A tryptophan in a surface loop marks one end of the binding site, a largely hydrophobic stretch of helices on a CRAL-TRIO domain-containing protein from spider mites (Tetranychidae). The binder is a 63-residue minibinder. All structures and binding effects here, however plausible, are computed rather than measured.

Target: MIKDRLTWRKEMSLDTLRYQKFPIEFYQSGGIFEFKHDNDGDPVLYVRSKFNVNIEILSKPLRQFLIFFMDQMDQRFSRERSWGLVFDAQGFGWHNIDFDFLHLIIKILKYYMPWSVKYVIIYEIPWFLESIWKGVQHFIPEDGKRLIRVYNKKTIGETIDPMNMPQVIGGLSKENHIFIPEGVEPATVIGKIELGLNDEEVNRIKKHLAKLDKEMGELIKV

Starting binder: SPILISKEQFRVLAYGLINVIAELMDLTDAEVRRYEDWIDEQLDDLPDEVDLNDFGDFLARFK

Predicted starting complex, target first:
Amino acid sequence: MIKDRLTWRKEMSLDTLRYQKFPIEFYQSGGIFEFKHDNDGDPVLYVRSKFNVNIEILSKPLRQFLIFFMDQMDQRFSRERSWGLVFDAQGFGWHNIDFDFLHLIIKILKYYMPWSVKYVIIYEIPWFLESIWKGVQHFIPEDGKRLIRVYNKKTIGETIDPMNMPQVIGGLSKENHIFIPEGVEPATVIGKIELGLNDEEVNRIKKHLAKLDKEMGELIKV
Amino acid sequence: SPILISKEQFRVLAYGLINVIAELMDLTDAEVRRYEDWIDEQLDDLPDEVDLNDFGDFLARFK
Repeated sequence: MIKDRLTWRKEMSLDTLRYQKFPIEFYQSGGIFEFKHDNDGDPVLYVRSKFNVNIEILSKPLRQFLIFFMDQMDQRFSRERSWGLVFDAQGFGWHNIDFDFLHLIIKILKYYMPWSVKYVIIYEIPWFLESIWKGVQHFIPEDGKRLIRVYNKKTIGETIDPMNMPQVIGGLSKENHIFIPEGVEPATVIGKIELGLNDEEVNRIKKHLAKLDKEMGELIKV
Repeated sequence: SPILISKEQFRVLAYGLINVIAELMDLTDAEVRRYEDWIDEQLDDLPDEVDLNDFGDFLARFK
């Protein structure tokens, strides 16, 4: 356990991750973001499976981006159970389950285990995943089961008022969920230096994320 | 209501989830292979199409 935790932290470069720069396209994707608060007034981090790109060169940088966000949440708080994590499962089907992303979530909960997370919500799972969840629970330790909550649009209000949720998640807030910090640079500038990407890989990032941005713009127009 | 999928699709799902569970449980490659072999043995007794709703109970029978 402890040896495997140290090995995983080294693989993800956790000691230097706080100083890593990520391209603006990662923020613009709308796949990982913090938005407002839950019913207790605590911040909520959203991770959308729909915008997880299954491009091999991006799998590690996107995992590092998620861990970077979670580390920033842990740095802000000095107490246990001070922020929430929502995994938006919209778009999961039995034929397109992203097992690599599930592996990441398990490794985060097992080896990173942000000491300040209150809950992990699985949001809007397809009906067939409820059957799968029944089988998977057999293997999850009891402490993990108390941390994990399964909600849909009708039930998430027990924890997060829809008025404080963004429209892309089915919430009622009209605020833009995409926030880009000052000084964030595009992949064309930092992709090679920070992420080790070649020119072709940088171009693929821009093309793929431009498609996601167009889809996002259609949701919020009118 | 039942959702019928092929045994092959059911196997792919079960294998994928066992590999996720292997991470959680620190299973060795040999232990993963044992569970995969167990899955194949259980599926040999099933029709060519299976009900996805049975998936949870199927997995819960692992040792």

The binder meets the site mainly through helices 1 and 3. Below, residues numbered up to 63 are the binder's, and higher numbers are the target's.

## Mutant 1

With L13->A, D54->N and A60->T introduced, predicted affinity falls. L13, in helix 1, packs against target I97, while in helix 3 D54 makes no lasting contact and A60 only grazes H138. The mutant cannot be placed reliably on the target. Alanine may leave too little hydrophobic surface at 13, but the changes cannot be separated. The starting design stays.

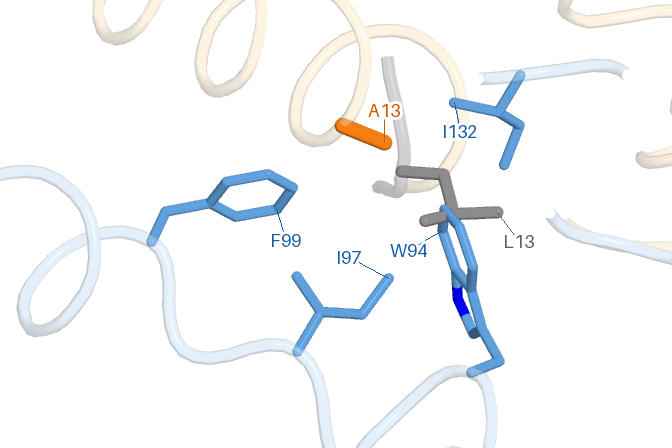
L13->A, with the old side chain gray, the new one orange, and target W94, I97, F99 and I132 blue. The close-ups each come from a single predicted structure, whose polar contacts are dashed; a bond that most other predictions lack is treated as absent in the text.

## Mutant 2

The L13->W, L24->W, L59->V mutant's predicted engagement with the target remains about steady. W13 keeps I97 and adds W94, F99 and I132. At the end of helix 1, W24 trades I140 for L109, and in helix 3, V59 adds F139 to G135. The site seems to accommodate larger hydrophobic groups without a net reward. None of the changes is kept.

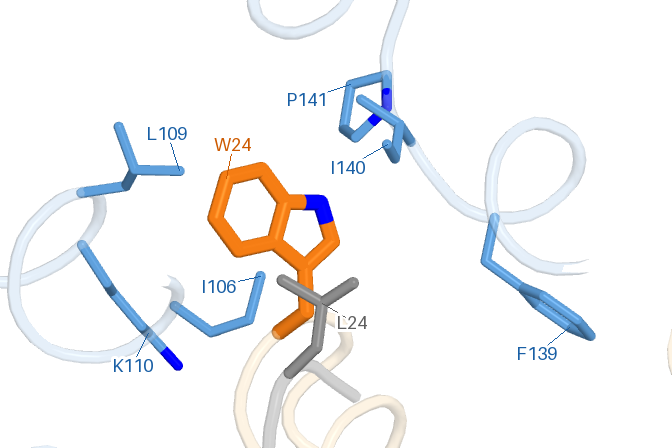
L24->W with target I106, L109, K110, F139, I140 and P141.

## Mutant 3

The model suggests that I21->Y with A60->G leaves affinity about where it was. Tyrosine rests against target F139 just as isoleucine does, and residue 60 still only brushes H138. An aromatic ring appears to do the same job as the aliphatic chain. The starting design stays.

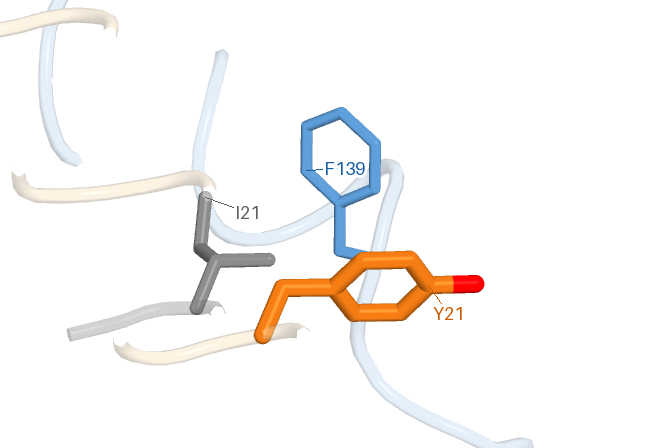
I21->Y beside target F139.

## Mutant 4

For L17->Y, F55->E and A60->K, predicted binding is about equal to that of the best design so far. The binder shifts position. Y17, in helix 1, keeps target F99 and I132 and exchanges V136 for I125 and W133. E55 gives up the phenylalanine's contact with I132, and K60 finds no partner. New packing may offset that loss. The changes are dropped.

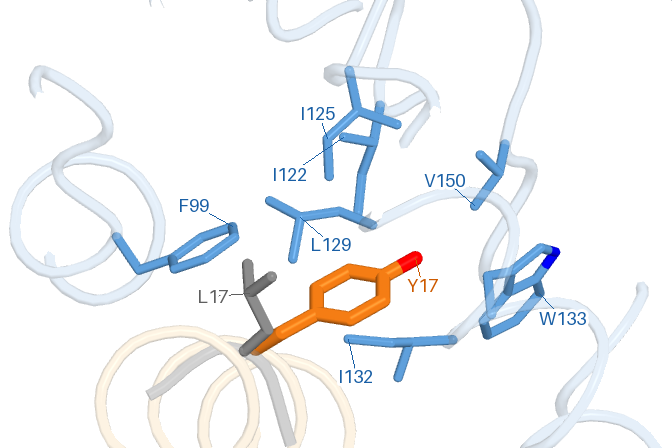
L17->Y, with the old binder laid onto the new pose, among target residues including F99, I125, I132 and W133.

## Mutant 5

The E23->R, F55->V mutant is predicted to bind less tightly than the best design so far. E23, in helix 1, lies against target I106 and K107, with a backbone hydrogen bond to K110, and F55 covers I132. No dependable complex emerges for the mutant. Arginine may be repelled by the two lysines, though the smaller residue at 55 could also contribute. Neither change is kept.

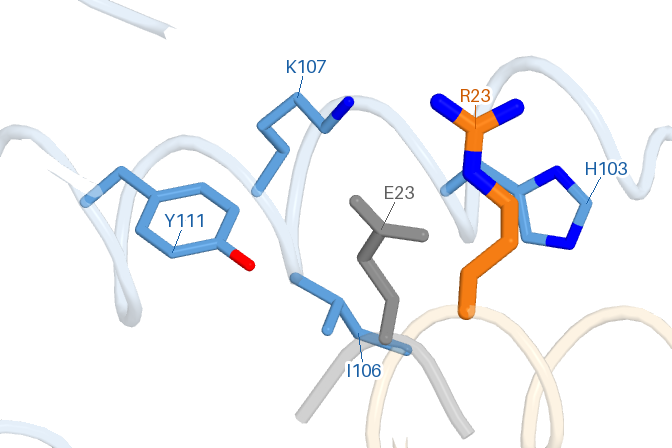
E23->R with target H103, I106, K107 and Y111.

## Mutant 6

With I21->L and G56->A, modelled binding holds about steady. L21 contacts target I132 instead of F139. In helix 3, A56 loses the glycine's backbone hydrogen bond to S131, and the neighboring D57 loses its salt bridge to K134. These polar links seem replaceable, perhaps because L13 and L24 pick up packing. The starting design stays.

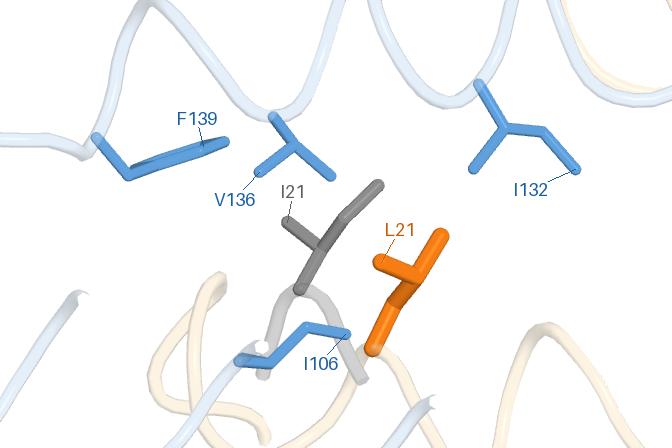
I21->L with target I106, I132, V136 and F139.

## Mutant 7

With V20->I, L46->D and A60->V introduced, predicted affinity rises. I20, in helix 1, touches the same target residues as valine, L102 and H103. Loop residue 46 stays clear of the target. V60 packs against H138, which alanine only grazes, and E23 gains a hydrogen bond to H103. Either could help, but no change is isolated. All three are carried forward.

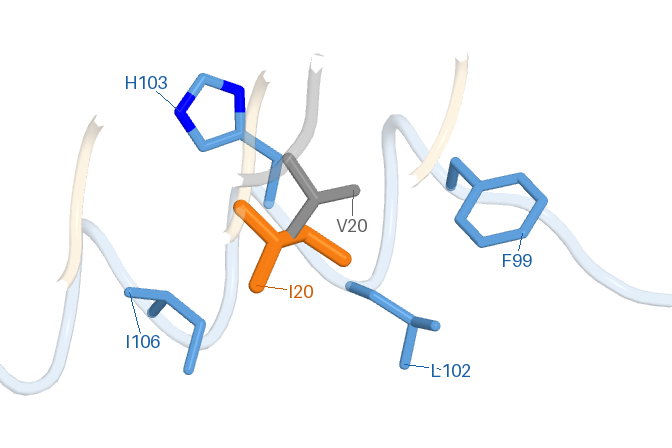
V20->I with target F99, L102, H103 and I106.

## Mutant 8

The E31->D, V32->I mutant's predicted engagement intensifies. Both positions lie in helix 2, without stable target contact before or after. Elsewhere, I20 gains F99 and L24 gains V136, while I3, I21 and L59 lose contacts. An indirect adjustment of the helices is possible, but the contacts do not explain the gain. This becomes the best design so far.

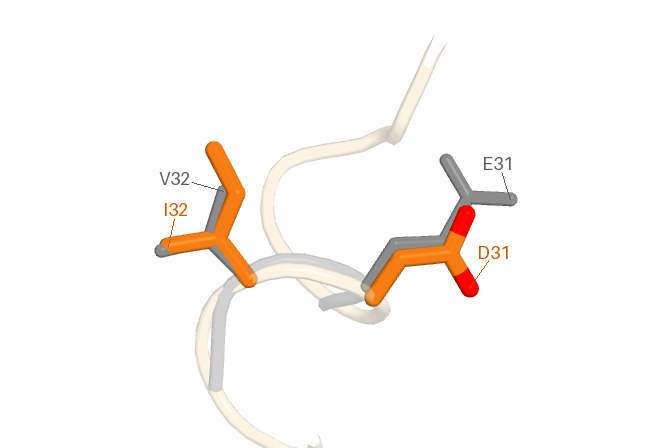
E31->D and V32->I, with the old binder laid onto the new pose and no target residue close enough to draw.

## Mutant 9

The model suggests that G16->V leaves affinity lower than before. In helix 1, glycine only skims target F99, whereas valine packs against it. However, L17 loses F99, and E23 loses its hydrogen bond and packing with Y111. The added bulk may nudge the helix away from more useful contacts. G16 stays.

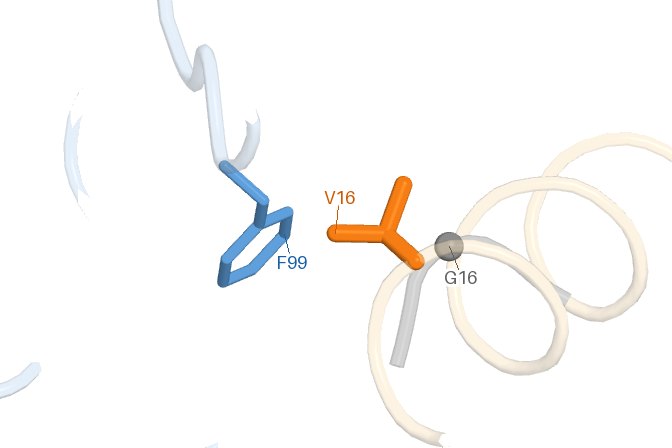
G16->V beside target F99, with the old binder laid onto the new pose.

## Mutant 10

For I20->V, predicted binding is better than that of the best design so far. The restored valine keeps target L102 and H103 but releases F99 and I106, while E23 gains I106 and L59 gains V136. The smaller side chain may let the helices settle more closely. This also suggests that mutant 7 owes its gain to its other changes. V20 is carried forward.

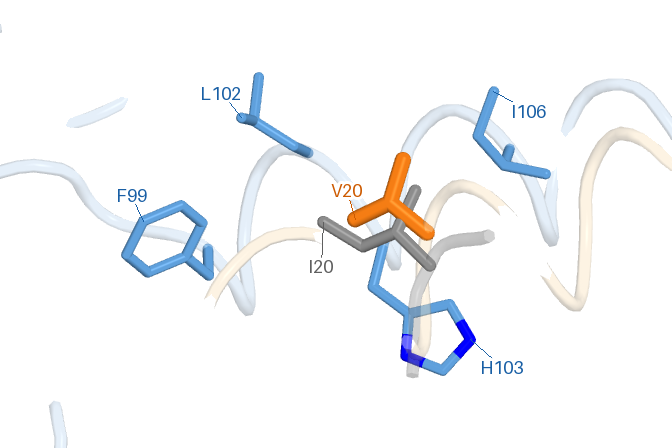
I20->V with target F99, L102, H103 and I106.

## Mutant 11

The A14->G, F62->L mutant is predicted to bind more tightly than the best design so far. Neither position, in helices 1 and 3 respectively, holds a target contact before or after, although F62 touches F139 in the starting design. L13 switches from I132 to F128, which hardly accounts for the result. Both changes are kept.

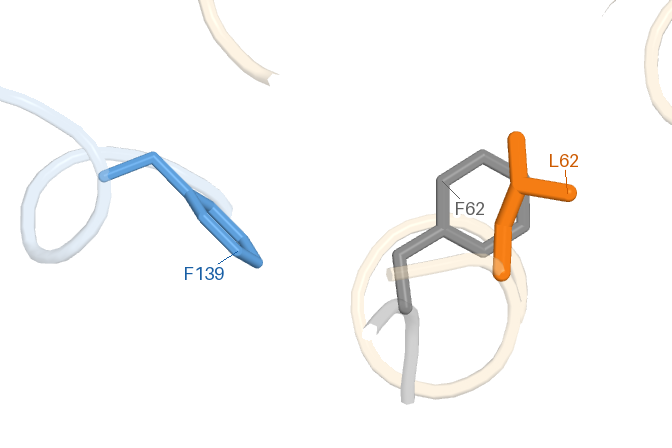
F62->L near target F139.

## Mutant 12

With F55->H, modelled binding weakens sharply. Phenylalanine packs against target I132, but the more polar histidine only grazes W127 and E130. The binder shifts, L17 also loses I132, and E23 loses its hydrogen bond to Y111. F55 probably helps seat this arrangement. Mutant 4 tolerates glutamate here, but in an earlier design, with Y17 and a shifted pose that may compensate. F55 stays.

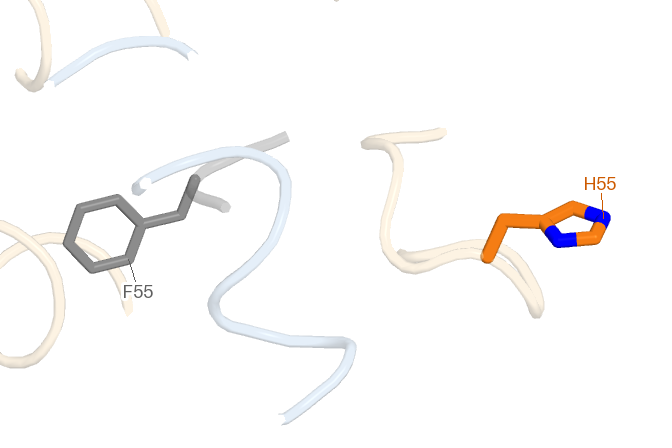
F55->H, with the old binder laid onto the new pose and no target residue close enough to draw.

## Mutant 13

With L24->S and F55->L introduced, predicted affinity falls. L24 spans target I106, V136, F139 and I140, whereas serine reaches only V136. L55 still touches I132. A small polar residue probably underfills the hydrophobic patch around 24, though the change at 55 may share the cost. Both are dropped.

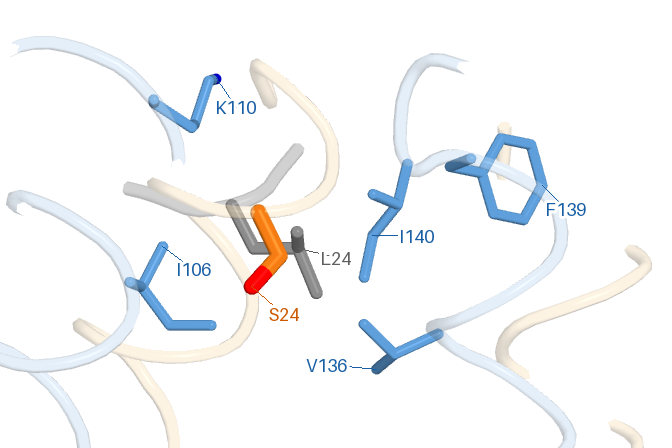
L24->S with target I106, K110, V136, F139 and I140.

## Mutant 14

The D45->S, L59->V mutant's predicted engagement fades markedly. Loop residue 45 stays off the target. The shorter V59 leaves hydrophobic V136 and lies against K134. That may be costly, but mutant 2 tolerates V59, which there reaches F139, so either the surroundings matter or D45->S acts indirectly. Neither change is kept.

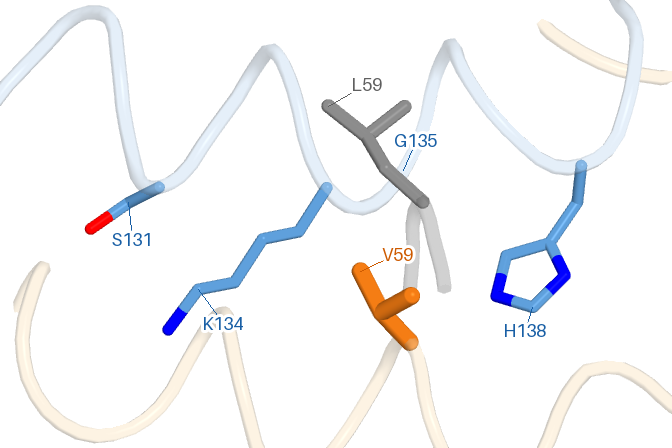
L59->V, with the old binder laid onto the new pose, near target S131, K134, G135 and H138.

## Mutant 15

The model suggests that I5->V, L17->V and F55->L leave affinity far lower than before. In the binder's first strand, V5 keeps target W94 but loses W127. V17 keeps F99 but loses L129 and I132, while L55 retains I132. L13 takes up the partners that 17 releases, apparently without making up the loss. Shortening several hydrophobic side chains together probably loosens the fit. The changes are dropped.

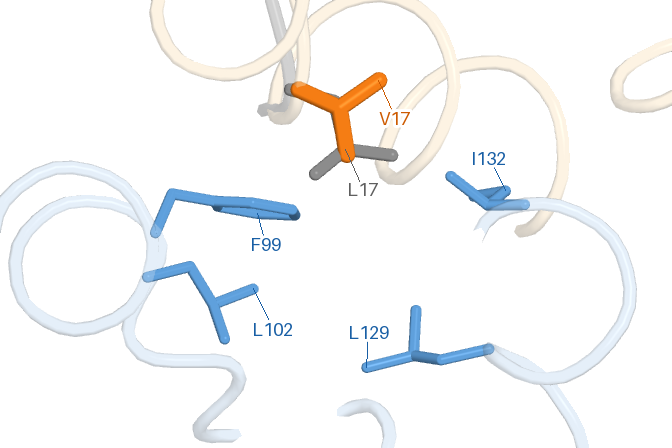
L17->V with target F99, L102, L129 and I132.

## The final design

Mutant 11 is the best overall, with a confidently modelled interface and predicted binding far better than at the start. It carries A14->G, E31->D, V32->I, L46->D, A60->V and F62->L. None of these residues holds a steady target contact in the final model, so their benefit is probably indirect.

Final binder: SPILISKEQFRVLGYGLINVIAELMDLTDADIRRYEDWIDEQLDDDPDEVDLNDFGDFLVRLK

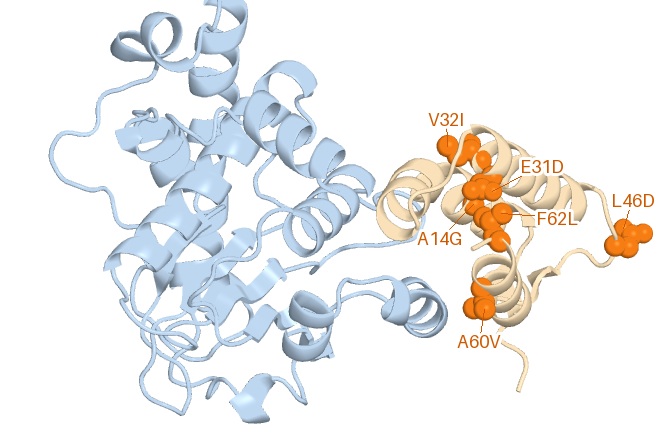
The whole final complex, with the target pale blue, the binder pale orange and side chains that differ from the start as orange spheres.

## What this target wants

The predictions favor continuous hydrophobic cover. Binder I3, I5 and L13 meet the aromatic group of W94, W127 and F128. L17 bridges F99, L129 and I132, and L24 fills the patch formed by I106, V136, F139 and I140. From helix 3, L52 and F55 cover I132, and L59 reaches V136. At the polar edge, acidic residues appear to suit the target: E23 hydrogen-bonds to H103 and Y111, and D26 forms a salt bridge with K110.

Facing F99, L102 and H103, the models prefer small residues, with glycine at 16 and valine at 20. Larger rings at 13, 17, 21 and 24 are tolerated in the combinations tried, without a predicted gain. The clearest changes to avoid are valine at 16 and histidine at 55. Arginine at 23 and shorter side chains at 5, 13, 17, 24, 55 or 59 are also suspect, though that evidence comes only from combined changes.